Biochemist: What is the starting design, and how does it sit? The target is a helix-turn-helix type 11 domain-containing protein from a Candidatus Pacearchaeota archaeon.

Target sequence: MIGIRNESDFRNWFIENYKDLGFSKIVASSTLSFPDFVMIESEKESRVELETKSSNFILHKHPADGVDKVVCIVEDVELGVPTIIVEGLHLISFEEESTYSNLNRVYNLFKSNKILTTSEVASLLGISKGAAERNLMELTLDKKIERIKKEGINLWLRELL

Starting minibinder, 84 residues: SISDERRRRLAEELANFVMRLAGKALKEGKISEENYREIARLLVAIARRRKIAHSRFLHFVRRMGAFDLDELEEIQKLVERLQQ

Computed backbone of the complex, before any changes:
Amino acid sequence: MIGIRNESDFRNWFIENYKDLGFSKIVASSTLSFPDFVMIESEKESRVELETKSSNFILHKHPADGVDKVVCIVEDVELGVPTIIVEGLHLISFEEESTYSNLNRVYNLFKSNKILTTSEVASLLGISKGAAERNLMELTLDKKIERIKKEGINLWLRELL
Amino acid sequence: SISDERRRRLAEELANFVMRLAGKALKEGKISEENYREIARLLVAIARRRKIAHSRFLHFVRRMGAFDLDELEEIQKLVERLQQ
């Protein structure tokens, strides 16, 4: 199963694999405007929008009559537009961790730990190293903890009050 | 407080630094052209002293996930100097 992190990864996958989905050619593509692609499908032009989740089509307020197909990894809502759900891809869901619970969980580790590495924070909370690092960076930018970099390793520590 | 001339120089320093980083991120595929243009719009808003431009800019660059902590700290320092 191929991991897809974002729309850019999905776009790159689609450019290499669209023939497996029944398209024969890319006529036009755009990263700046709607729709993402104009494709050839059954010898006719087809306007195609890529979304990692089908709900993003609604969230972006895309007009349903502006596309002929939506191609997505996850169908979390039913669209009124023909939709291809791509199998064999895994959306690496980066749950919105700008939530206070993750920042508080990371910050609270420093009540009993003076210095931690990113890997230690990740292990203690059972989260990915990327998620741990993002929360540690937010705390550092908000001046609630410090980062000391030593020989390529980040050491995180709480400023004393 | 800082003089208008010094503030203009700091705003140019910020814009030059950030646009260099954003240009690299765009070439590496880490951000979209829309993100690149939004950064530029926010930097102009900062230079023109638009309300809430500093906080919107900092929020936007943090949320993009395209810059490392050293880069974000430098950006934040430059913004803070503009606000003195």

Structural biologist: All the structures and binding outcomes here are computed predictions, not measurements. The binder leans mainly on helix 4. Its Leu69 nestles among target Met137, Thr140, Leu141, Arg147 and Trp156. Binder Arg62, Leu72 and Gln76 also touch target Leu141, with Gln76 hydrogen-bonding to its backbone. Salt bridges join binder Arg62 to target Glu138 and Asp142, binder Asp70 and Glu73 to target Arg147, and binder Glu80 to target Lys143.

Biochemist: Each step is compared with the incumbent, the best design so far. What does mutating binder Asp68 to Val do?

Structural biologist: Predicted affinity decreases. This loop aspartate only grazes target Met137, and the variant cannot be placed reliably, so contacts don't explain the loss.

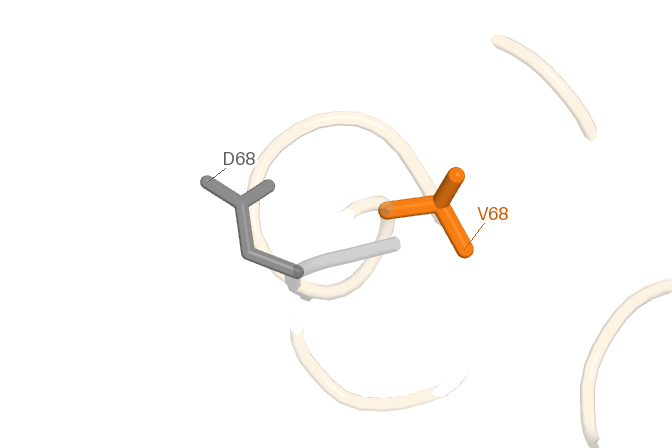
Asp68 to Val, with no target residue near enough to draw; close-ups show old side chains in gray, new ones in orange and target residues in blue. Here and below, any dashes link polar atoms that lie close in one sampled model; the text counts only contacts that most of the models share.

Biochemist: What about Glu33 to Tyr with Gln76 to Phe?

Structural biologist: The calculation disfavors the pair. Binder Glu33, on helix 2, has no lasting target contact. Phenylalanine cannot make Gln76's hydrogen bond to target Leu141, but the variant's placement is uncertain and either mutation could be responsible.

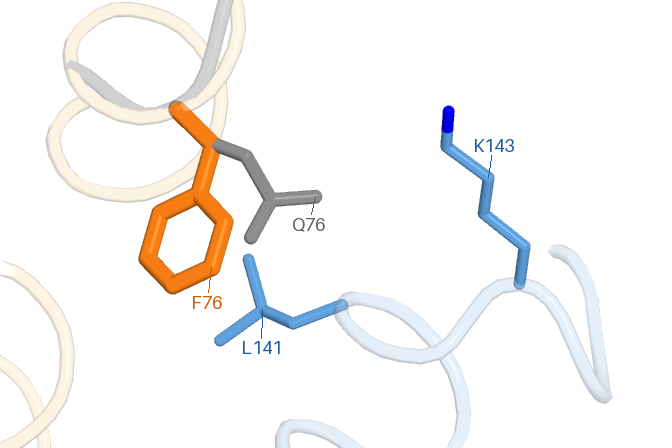
Gln76 to Phe, beside target Leu141 and Lys143.

Biochemist: And Arg50 to Trp?

Structural biologist: Predicted affinity is about unchanged. This loop arginine has no stable partner on the target, and tryptophan yields no dependable pose. The incumbent stays.

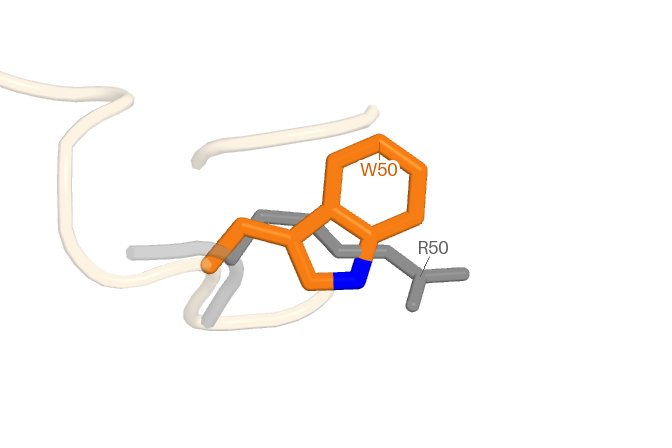
Arg50 to Trp, with no target residue close enough to show.

Biochemist: How does Gly29 to Ala fare?

Structural biologist: It is predicted to be tolerated, without gain, and isn't kept. It adds a methyl group at a loop position that doesn't engage the target, and how the variant docks is unclear.

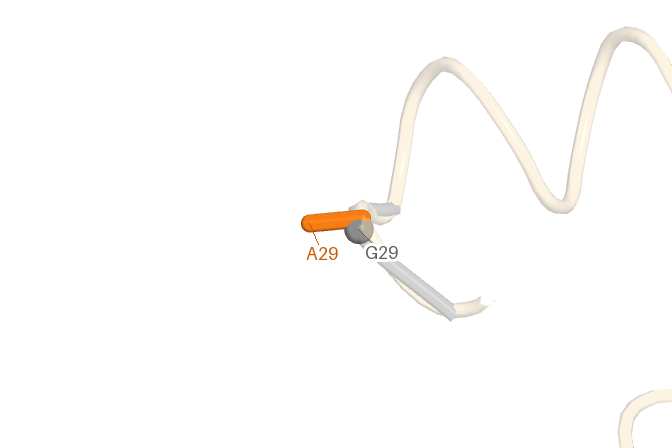
Gly29 to Ala, with no target residue within drawing range.

Biochemist: Arg37 to Trp together with Arg63 to Gln?

Structural biologist: The calculation is indifferent. Binder Arg37, on helix 2, has no regular partner, and Arg63, on helix 3, only brushes target Glu96, so there seems little to lose. The variant has no trustworthy pose, and the starting design remains the incumbent.

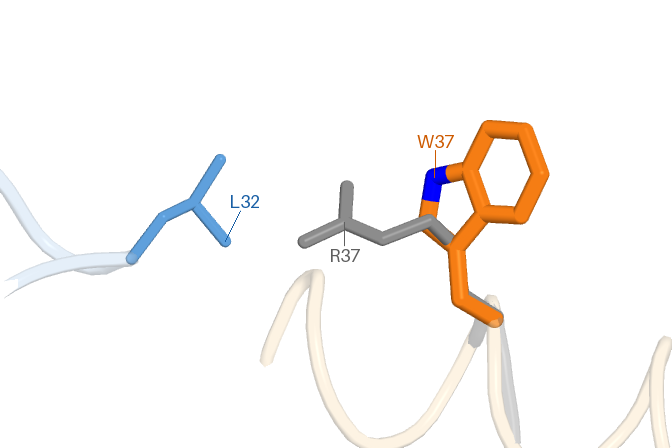
Arg37 to Trp, near target Leu32.

Biochemist: What happens with Arg56 to Ser and His59 to Phe?

Structural biologist: Predicted affinity increases greatly, making this the incumbent. Neither original helix 3 residue holds the target steadily. Now the binder shifts, with Ser56 against target Met1 and Phe59 against target Met1 and His90. Binder Arg50 gains a salt bridge to target Glu87, binder Ile52 meets target Gly88, and binder Arg62 hydrogen-bonds to the backbone of target Leu141. A smaller side chain beside a nonpolar ring may let helix 3 settle closer, though their contributions can't be separated.

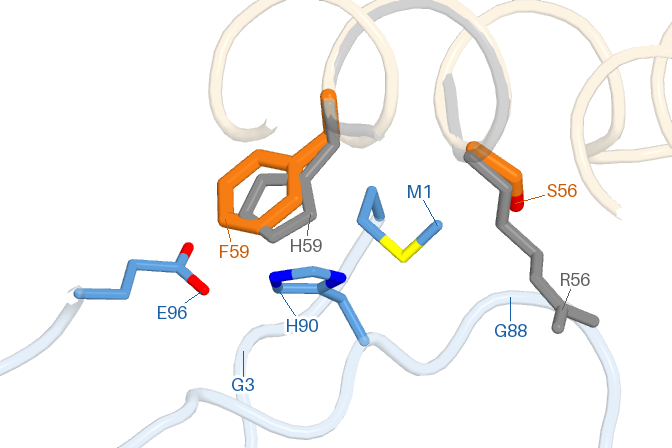
Arg56 to Ser and His59 to Phe, with target Met1, Gly3, Gly88, His90 and Glu96.

Biochemist: And Glu38 to Lys?

Structural biologist: It is strongly favored by the calculation and carried forward. The glutamate on helix 2 has no steady partner, whereas lysine hydrogen-bonds to the backbone of target Leu89. Lysine can donate to a carbonyl, which glutamate cannot, and its charge probably suits nearby target Glu87. Binder Arg41 now rests against that glutamate as binder Arg50 loses its bridge, and binder Phe59 trades target Met1 for Ile2 and Gly3.

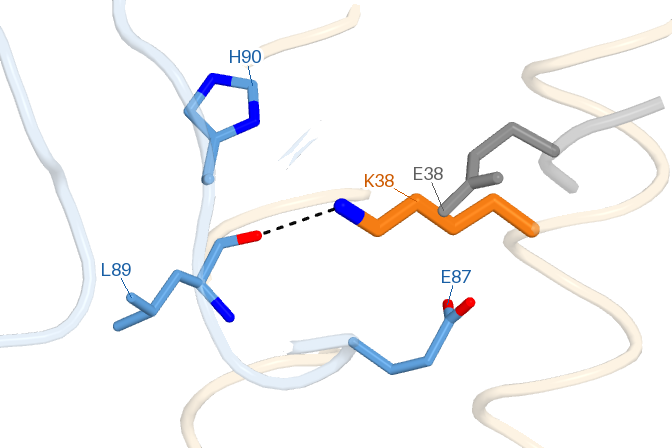
Glu38 to Lys, with target Glu87, Leu89 and His90.

Biochemist: What does Arg62 to Gln do?

Structural biologist: It is predicted to be very damaging. From helix 3, the arginine lies against target Leu141, bonds to its backbone and pairs with target Asp142. Glutamine is shorter and neutral, so it presumably cannot do all that, and no reliable pose emerges.

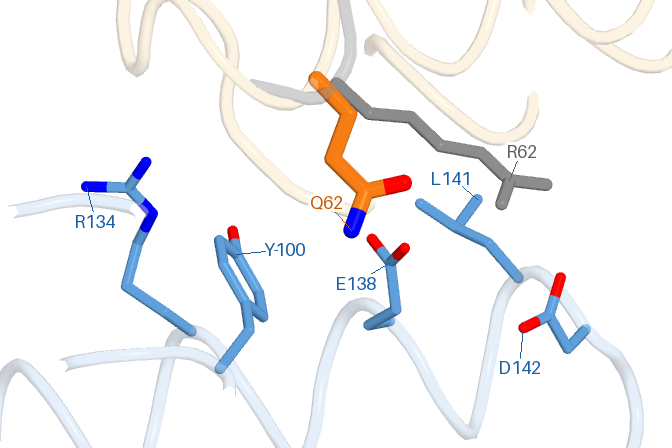
Arg62 to Gln, among target Tyr100, Arg134, Glu138, Leu141 and Asp142.

Biochemist: And next door, Arg63 to Lys?

Structural biologist: Predicted affinity decreases sharply. In the incumbent, this arginine touches target Tyr100 and bridges target Glu96 and Glu138. Lysine keeps Glu138 and hydrogen-bonds to Tyr100, but lets go of Glu96. Binder Lys38 also loses its backbone bond, and binder Lys51 its bridge to target Asp20, although binder Ile52 picks up target Trp13. Charge alone seems insufficient; arginine's broad guanidinium group may be needed to span the glutamates.

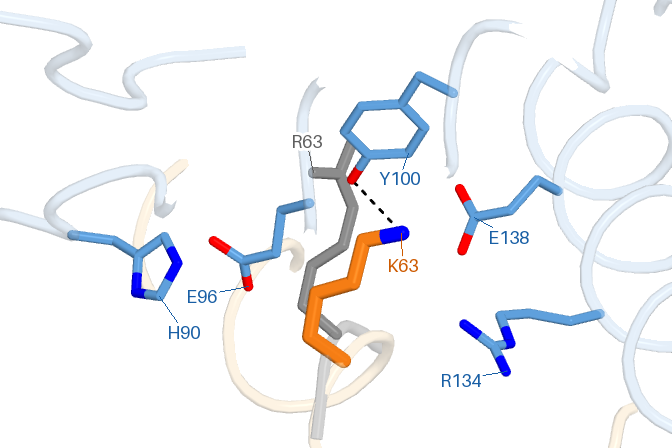
Arg63 to Lys, among target His90, Glu96, Tyr100, Arg134 and Glu138.

Biochemist: How about Lys38 to Glu with Phe59 to Tyr?

Structural biologist: This step is heavily disfavored by the calculation. Glutamate gives up the bond to target Leu89, and in a shifted pose the ring leaves target Ile2, Gly3 and His90 for Ile92. The salt bridges from binder Arg41 to target Glu87 and binder Lys51 to target Asp20 also go. Undoing the earlier gain at position 38 could account for much of this, so tyrosine's own effect is unknown.

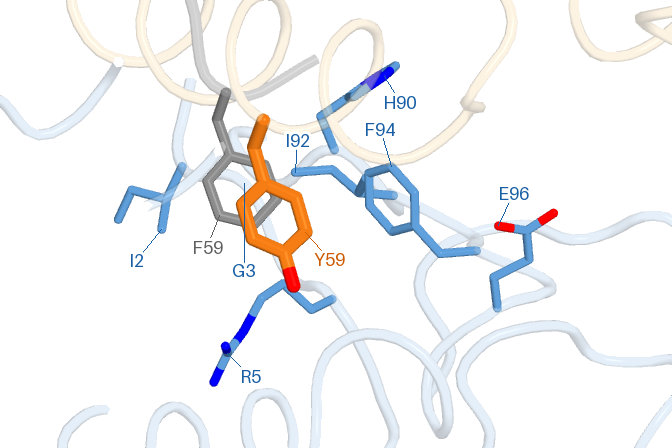
Phe59 to Tyr, with target residues including Ile2, Gly3, His90 and Ile92.

Biochemist: Lys24 to Asn with Ser56 to His?

Structural biologist: Predicted affinity decreases. Binder position 24, on helix 1, makes no steady contact either way. Histidine keeps serine's backbone bond to target Gly88, adds another to Leu89 and reaches Ile2, yet binder Arg41 no longer rests against target Glu87. Extra bulk may disturb the surrounding fit, but the histidine isn't tested alone.

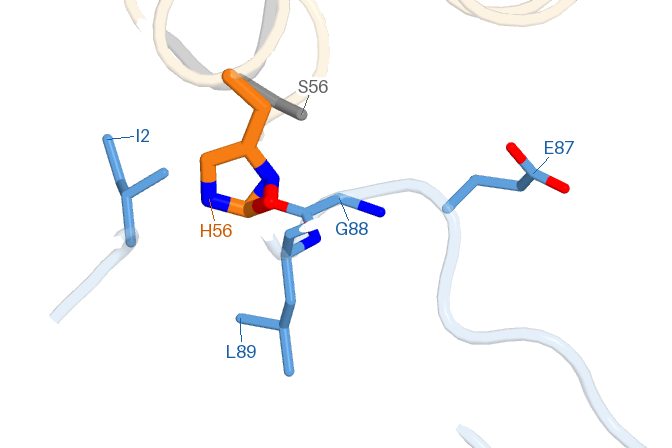
Ser56 to His, with target Ile2, Glu87, Gly88 and Leu89.

Biochemist: What about Glu34 to Leu and Gln76 to Leu?

Structural biologist: Together they are predicted to be tolerated, leaving the incumbent in place. On helix 2, position 34 goes from skimming target Val74 and Glu75 to touching target Asp76. Binder Leu76 stays against target Leu141 without the hydrogen bond, and binder Arg63 loses its bridge to target Glu138. The leucines' contacts may offset those losses.

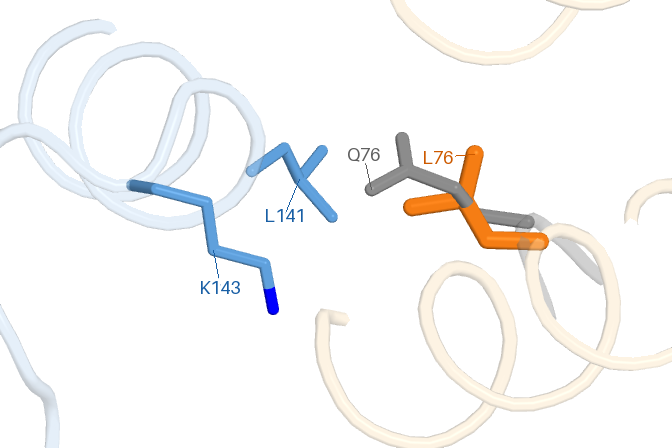
Gln76 to Leu, beside target Leu141 and Lys143.

Biochemist: And Gln76 to Ala?

Structural biologist: That is predicted to be damaging. Alanine loses all steady contact with target Leu141. Taken with the leucine variant, this suggests that reaching Leu141 matters more than hydrogen-bonding to it, while the phenylalanine variant cautions that bulk alone may not serve.

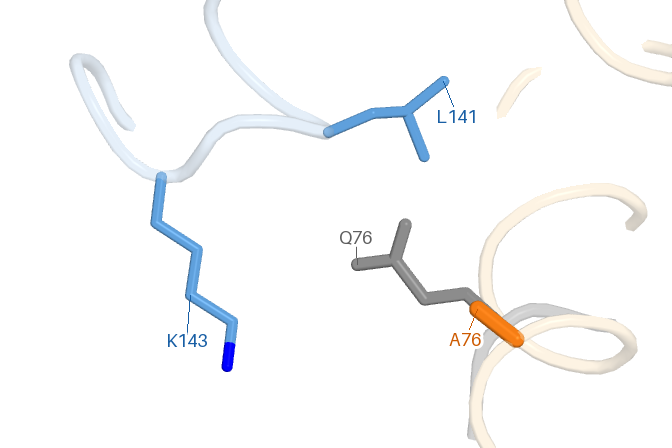
Gln76 to Ala, beside target Leu141 and Lys143.

Biochemist: What comes of Lys38 to Met with Arg41 to Ala?

Structural biologist: A large decrease in predicted affinity. Helix 2 loses its bond to target Leu89 and its bridge to target Glu87. The binder shifts, putting Met38 against target Ser55, Ile58 and Leu59, and binder Phe60 against that same leucine, while binder Ala41 scarcely reaches target Val77. Binder Lys51 and Ser56 lose their partners too. The new nonpolar contacts apparently cannot replace the polar ones, though neither mutation can be blamed alone.

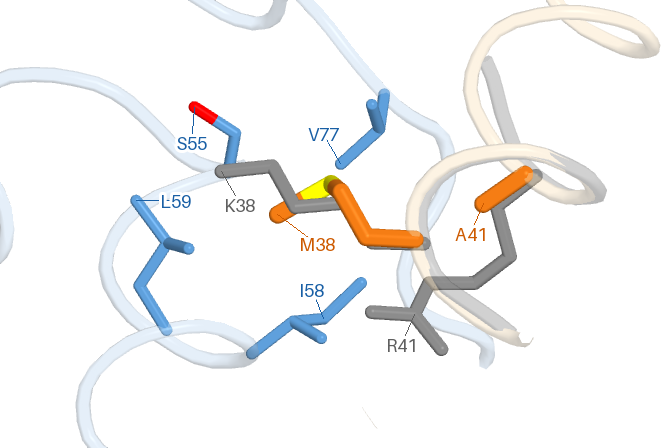
Lys38 to Met and Arg41 to Ala, with target Ser55, Ile58, Leu59 and Val77.

Biochemist: And Glu34 to His?

Structural biologist: Predicted affinity holds about level, and the mutation isn't kept. Glutamate is only at the fringe of target Val74 and Glu75, and histidine finds no lasting partner, so the position seems peripheral.

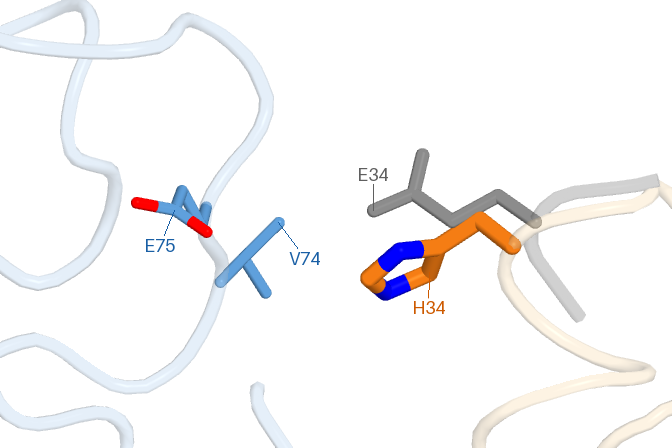
Glu34 to His, near target Val74 and Glu75.

Biochemist: Which design is best overall?

Structural biologist: The one carrying Glu38 to Lys, Arg56 to Ser and His59 to Phe. Its predicted affinity is far above the starting design's, and its interface is modelled with confidence.

Final sequence: SISDERRRRLAEELANFVMRLAGKALKEGKISEENYRKIARLLVAIARRRKIAHSSFLFFVRRMGAFDLDELEEIQKLVERLQQ

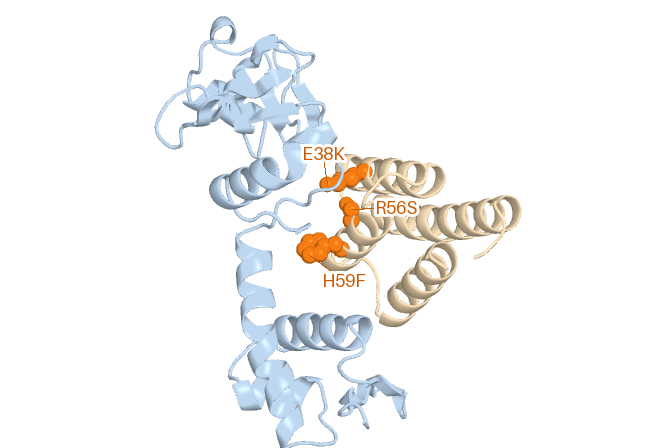
The final complex, with the target pale blue, the binder pale orange and side chains that differ from the start as orange spheres.

Biochemist: So what does this target want from a binder?

Structural biologist: The predictions favor a nonpolar grip around target Leu141, using binder Leu69, Leu72 and a side chain with the reach of glutamine or leucine at 76. Alongside, binder Asp70, Glu73 and Glu80 meet the basic patch of target Lys143, Arg147 and Lys149, though only the modelled contacts support these acids and Leu69 and Leu72.

On helix 3, the predictions favor arginine at 62 for target Leu141 and Asp142, and at 63 for target Glu96, Tyr100 and Glu138. They also favor small Ser56 combined with aromatic Phe59, facing target Gly88, His90 and the amino terminus. Positive side chains complete the interface: binder Lys38 at the backbone of target Leu89, binder Arg41 at target Glu87 and binder Lys51 at target Asp20.

They disfavor glutamine at binder position 62, even lysine at 63, an acid at 38, removing the charges at 38 and 41 together, alanine at 76 and, for unclear reasons, valine at 68.